# Reading a nanobody interface with a DUF4296 protein

The surface this nanobody covers is mostly helical, with acidic side chains set among hydrophobic and aromatic ones. It belongs to the target, a DUF4296 domain-containing protein from unclassified Pelagibacteraceae. All structures and binding outcomes here are computed, not measured.

Target sequence: MRKIFLLILVFFYNNLFAYNEDEIICVATYELAIDFFIQMKDEKTSQDIFLRKQELLNKYEEGHFPSEDIEFMRTEIHYAWSNNFDFLPPILENCIKNVK

Starting nanobody: EVQLVESGGGLVEAGGSLRLSCVASGLTFSDYAMAWFRQVPGQEREFVSHIYRDGVLKYYADSVKGRFTISRDNAKNAMYLQMNELKPDDTAVYYCAARRWTRRHSRDPESYQFWGQGTQVTVSS

Residues are numbered sequentially along each chain, not by an antibody scheme. The binder initially engages through two of its binding loops: CDR2 lies over target residues including Asp22, Ile25, Ile77 and Ile91, while CDR3 reaches Glu68, Asp69, Phe72 and Glu76.

Step 1. Swapping binder tyrosine 52 to tryptophan, in CDR2, is disfavored by the calculation. Tyr52 rests against target Glu21 and Ile25 and hydrogen-bonds to Asp22. Losing its hydroxyl or adding bulk in these surroundings may be the cost, but the variant cannot be placed reliably. The starting design stays.

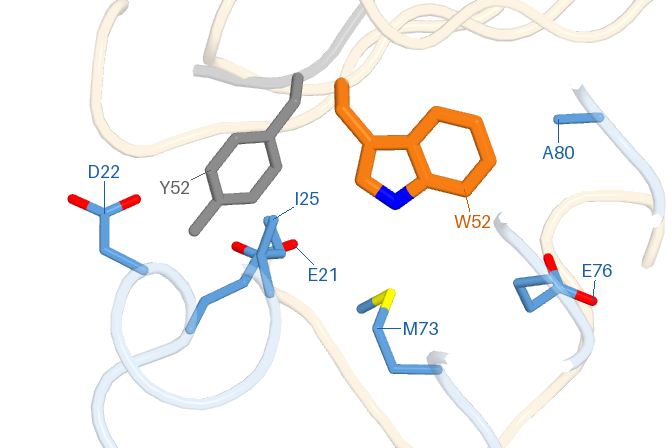
Tyrosine 52 to tryptophan, with the old side chain gray, the new one orange, and target residues including Glu21, Asp22 and Ile25 blue. Only one of the repeated predictions is pictured each time, with dashes for its possible hydrogen bonds; the text goes by what most predictions agree on, which may be fewer bonds.

Step 2. Two CDR2 swaps come together, arginine 53 to valine and tyrosine 59 to alanine, and the modelled interface improves. Position 53 trades a salt bridge with target Asp22 for packing against Glu21, while position 59 shifts from target Glu76 and Ala80 to Tyr79 and Ala80. Elsewhere, binder framework residue Phe47 meets target Tyr79, and binder Tyr52 and Trp101 gain hydrogen bonds to target Glu76 and Asp69, respectively. Binder Asp54 loses its bond to target Asn94. Smaller side chains may let the nanobody settle differently, though neither swap can be credited alone. Both are carried forward.

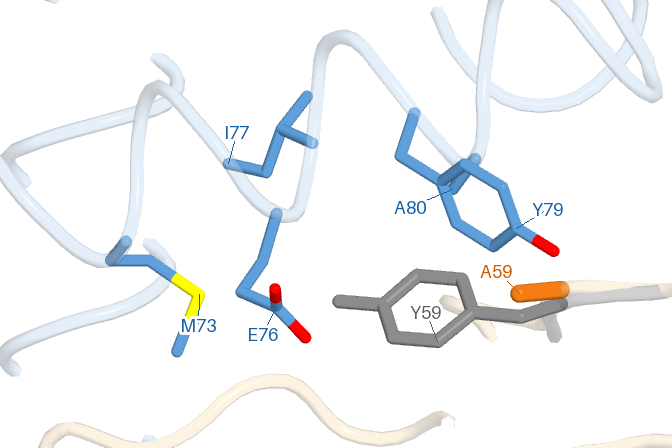
Tyrosine 59 to alanine, with target residues including Glu76, Tyr79 and Ala80.

Step 3. Changing aspartate 54 to asparagine in CDR2 is predicted to be helpful. Either side chain only grazes target Asp22, Ile25 and Asn94, and binder Leu57 loses contact with Ile25, so the contacts do not explain the gain. Perhaps it helps to remove a negative charge near Asp22 without adding bulk. Asn54 joins the best design so far.

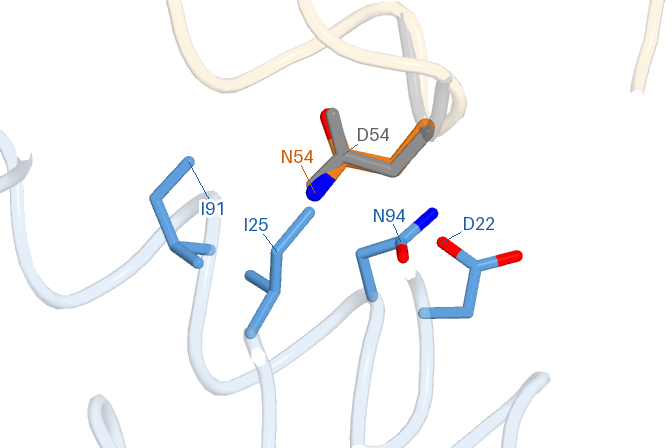
Aspartate 54 to asparagine, with target Asp22, Ile25, Ile91 and Asn94.

Step 4. Returning valine 53 to arginine while swapping CDR3 tryptophan 101 to glycine is predicted to impair binding severely. Val53 contacts target Glu21 and Asp22; Trp101 spans target Glu21, Ile24, Asp69, Phe72 and Met73. The variant has no trustworthy placement. Glycine probably leaves a cavity and loosens the loop, but the swaps' effects cannot be separated. Neither is kept.

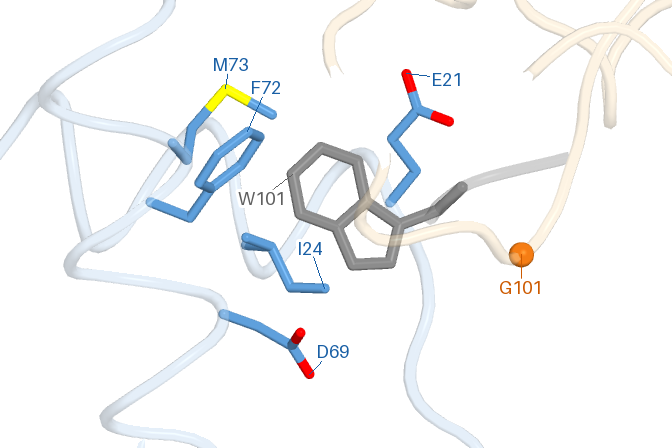
Tryptophan 101 to glycine, overlaid on the earlier design's pose, with target residues including Ile24, Phe72 and Met73.

Step 5. With histidine 105 to phenylalanine and serine 106 to arginine, both in CDR3, the design is far less likely to bind, by the model. Both original residues hydrogen-bond to target Glu76, and His105 also leans on target Phe72. No dependable bound arrangement emerges. Disruption around Glu76 is plausible, from either swap or both, and the pair is dropped.

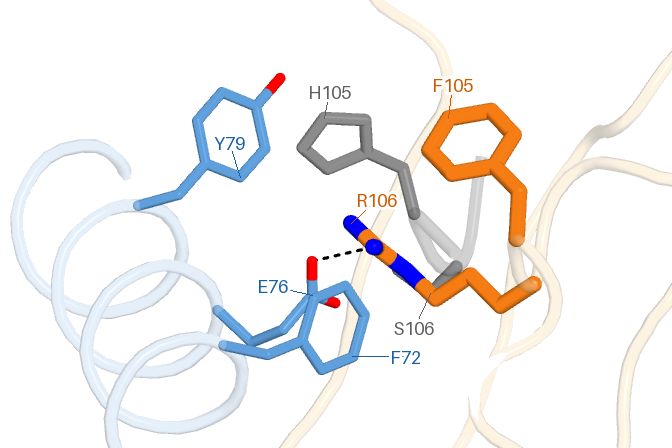
Histidine 105 to phenylalanine and serine 106 to arginine, with target Phe72, Glu76 and Tyr79.

Step 6. On swapping tryptophan 101 to phenylalanine, the modelled interface deteriorates. The smaller ring reaches the same target residues, but it lacks the indole NH, and the hydrogen bond to target Asp69 disappears. This suggests that the site rewards a donor as well as an aromatic surface. Trp101 stays.

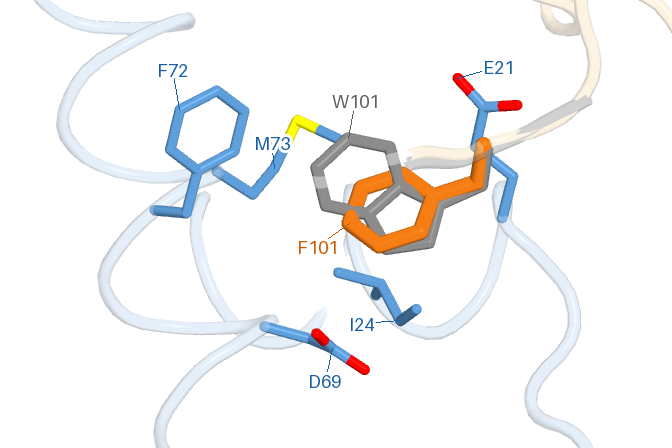
Tryptophan 101 to phenylalanine, with target Glu21, Ile24, Asp69, Phe72 and Met73.

Step 7. The CDR3 swap of arginine 103 to methionine is strongly disfavored by the calculation. Arg103 forms salt bridges with target Glu68 and Asp69 and lies against Phe72. Methionine is long but neutral, so the missing charge is a likely cause, although the variant's position is uncertain. Arg103 is retained.

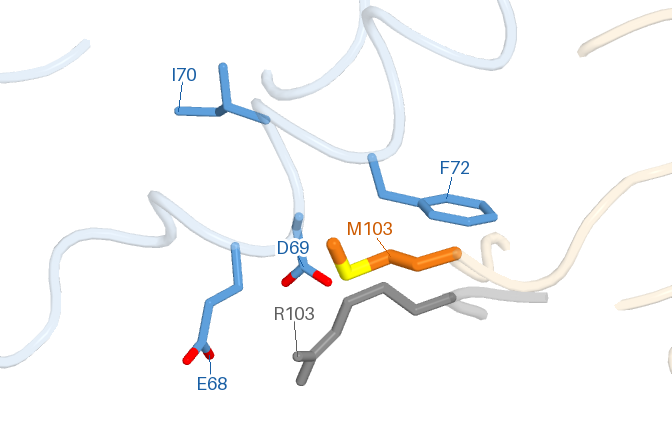
Arginine 103 to methionine, overlaid on the earlier design's pose, with target Glu68, Asp69, Ile70 and Phe72.

Step 8. Changing histidine 105 to valine is predicted to be harmful. Valine preserves contact with target Phe72 but cannot replace histidine's hydrogen bond to Glu76. Binder Arg107 gains a salt bridge to that glutamate, apparently too little to compensate. His105 remains.

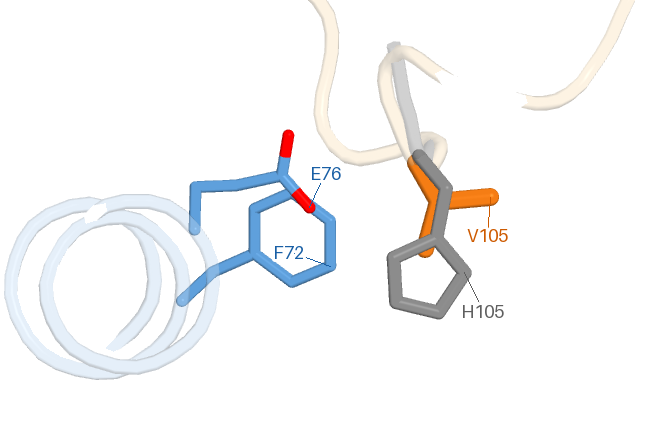
Histidine 105 to valine, with target Phe72 and Glu76.

Step 9. Tryptophan 101 to glycine is paired with arginine 104 to proline in CDR3, and the modelled interface deteriorates sharply. Arg104 only brushes target Phe72, whereas Trp101 makes broad contact. Losing the ring could matter, as could proline's constraint on the backbone, but the variant yields no reliable structure of the complex. Both swaps are discarded.

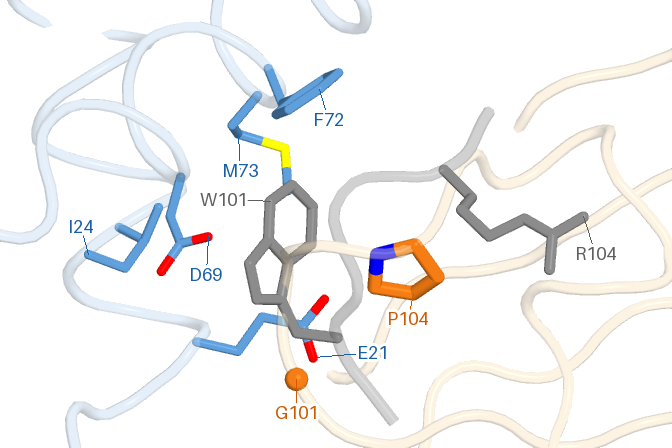
Tryptophan 101 to glycine and arginine 104 to proline, with target residues including Asp69, Phe72 and Met73.

Step 10. Swapping tyrosine 52 to arginine is predicted to impair binding. Tyr52 now lies against target Ile25 and Met73 and hydrogen-bonds to Glu76. Arginine keeps that packing and forms salt bridges with target Glu21 and Glu76, but binder Ala59 loses touch with target Tyr79 and Ala80. The new charge pairs may not repay that loss and the cost of stripping water from arginine. The swap is not kept.

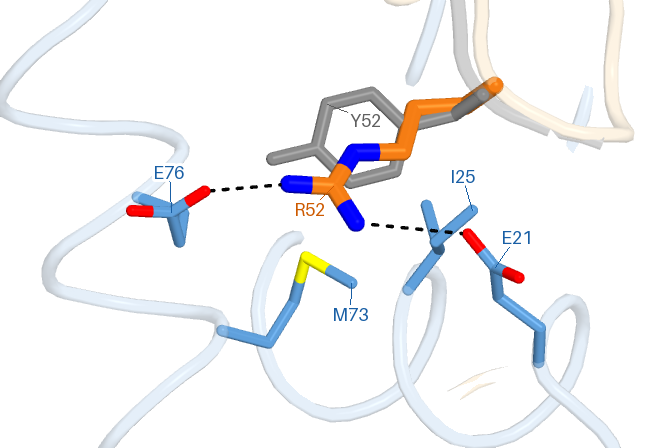
Tyrosine 52 to arginine, with target Glu21, Ile25, Met73 and Glu76.

Step 11. With CDR3 threonine 102 changed to asparagine, the nanobody is less likely to bind, by the model. Both residues scarcely reach target Phe72, but neighboring binder Arg103 loses its contact with that ring. The effect may be indirect, with branched threonine helping to shape the loop. Thr102 stays.

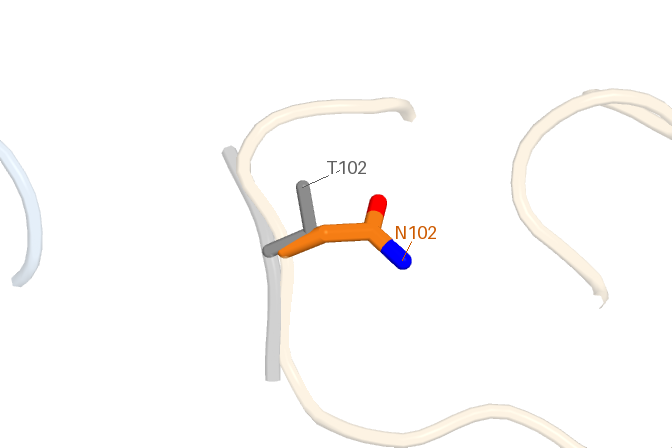
Threonine 102 to asparagine, with no target residue near enough to draw.

Step 12. The swap of asparagine 54 to histidine is predicted to be very harmful. Asn54 makes only glancing contact with target Asp22, Ile25 and Asn94, and the variant cannot be positioned with confidence, so contacts leave the large drop unexplained. A ring may fit this part of CDR2 poorly. Asn54 is retained.

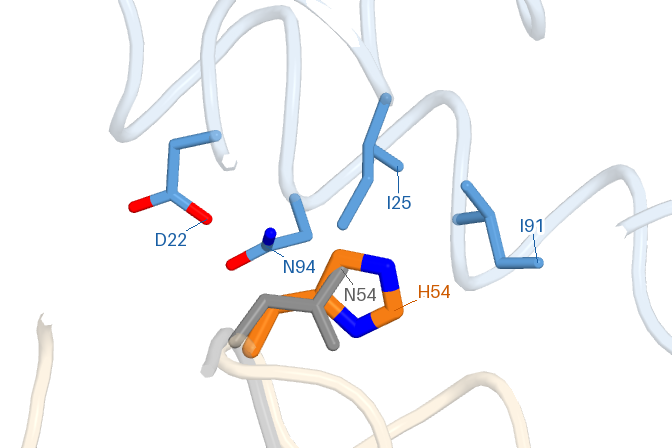
Asparagine 54 to histidine, with target Asp22, Ile25, Ile91 and Asn94.

Step 13. Changing leucine 57 to phenylalanine in CDR2 is heavily disfavored by the calculation. The ring keeps leucine's contacts with target Ile77 and Ile91 and adds Ala80, yet binder Trp101 parts from target Ile24. Extra bulk under one loop may disturb how the other sits. Leu57 remains.

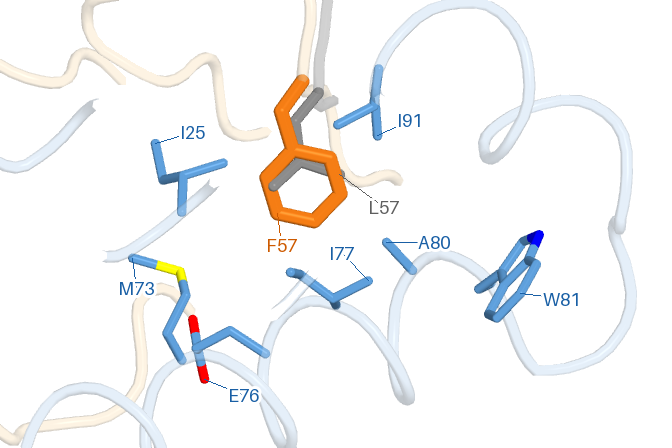
Leucine 57 to phenylalanine, with target residues including Ile77, Ala80 and Ile91.

Step 14. Tyrosine 52 to tryptophan, now tried on the best design so far, is predicted to improve binding. Tryptophan gives up the hydrogen bond to target Glu76, keeps Ile25 and Met73, and extends its packing to Glu21, Glu76 and Ala80. Binder Arg107 also gains a salt bridge with Glu76. The same swap is disfavored in step 1, so the intervening changes at binder positions 53, 54 and 59 presumably let the larger ring fit. Trp52 is carried forward.

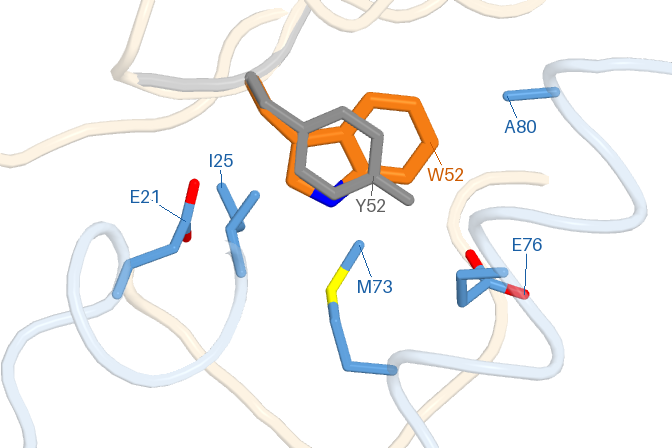
Tyrosine 52 to tryptophan, with target Glu21, Ile25, Met73, Glu76 and Ala80.

Step 15. When serine 106 is swapped to tryptophan, the modelled interface deteriorates greatly. Serine hydrogen-bonds to target Glu76 through both backbone and side chain; tryptophan merely rests against it. Binder Phe47 and Ala59 also lose target Tyr79, and binder Val53 loses a backbone hydrogen bond to target Glu21, suggesting a wider displacement. Ser106 stays.

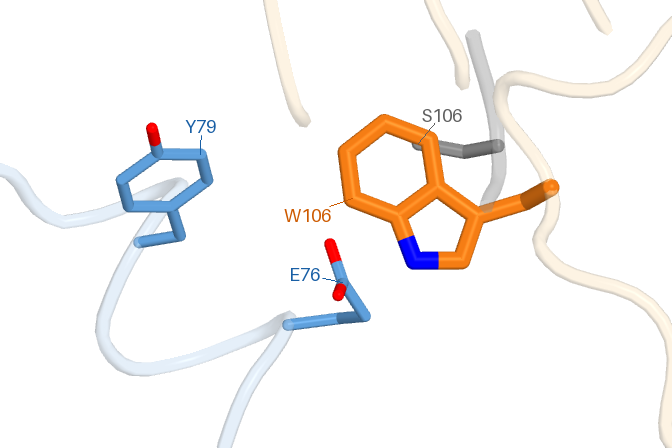
Serine 106 to tryptophan, with target Glu76 and Tyr79.

Step 16. Swapping serine 106 to lysine makes the design much less likely to bind, by the model. Lysine could in principle pair with target Glu76, but no credible binding geometry emerges. Serine's small size and close hydrogen bonds seem to matter more than an opposite charge. The swap is dropped.

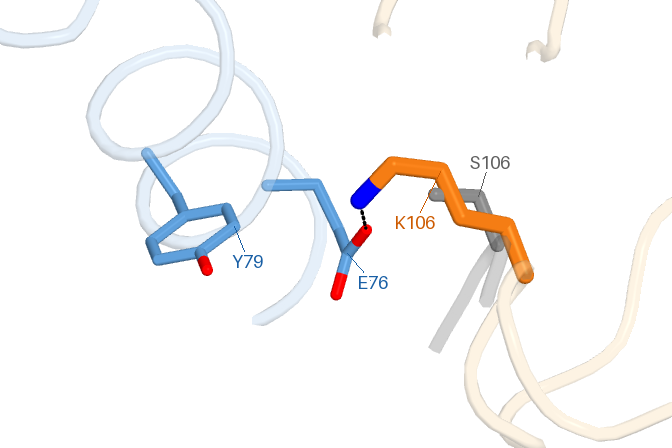
Serine 106 to lysine, with target Glu76 and Tyr79.

The best design overall comes from step 14 and combines tyrosine 52 to tryptophan, arginine 53 to valine, aspartate 54 to asparagine and tyrosine 59 to alanine. The calculation strongly favors it over the start, with moderate confidence in its predicted interface.

Final nanobody: EVQLVESGGGLVEAGGSLRLSCVASGLTFSDYAMAWFRQVPGQEREFVSHIWVNGVLKAYADSVKGRFTISRDNAKNAMYLQMNELKPDDTAVYYCAARRWTRRHSRDPESYQFWGQGTQVTVSS

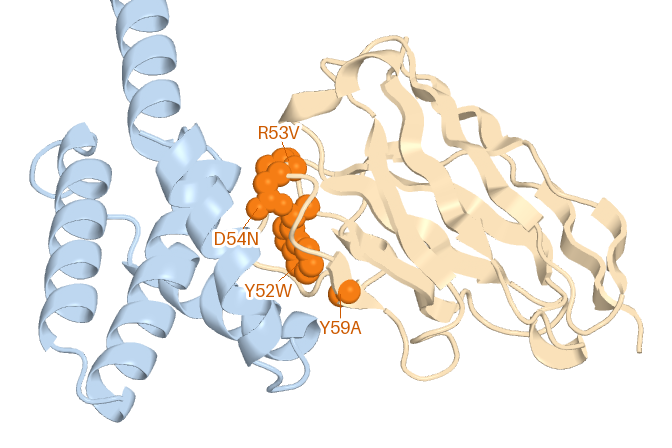
The whole final complex, with the target pale blue, the binder pale orange and side chains that differ from the start as orange spheres.

For this target, the predictions favor a CDR3 that combines packing with well-placed polar groups. Binder Trp101 supplies a broad ring and a donor for target Asp69, and binder Arg103 supplies positive charge for target Glu68 and Asp69. Binder His105 and the small Ser106 hydrogen-bond to target Glu76, which also pairs with binder Arg107. Threonine is preferred to asparagine at binder position 102 despite little direct contact.

In CDR2, the predictions favor compact, neutral Asn54 and the combination of Val53 and Ala59. In that setting, they prefer Trp52 across target Ile25 and Met73, while leucine suits binder position 57 beside target Ile77 and Ile91. They argue against larger residues at binder positions 54, 57 and 106, and against removing the polar groups at 101, 103 and 105. They also discourage adding positive charge at 52 or 106 simply because the target surface is acidic.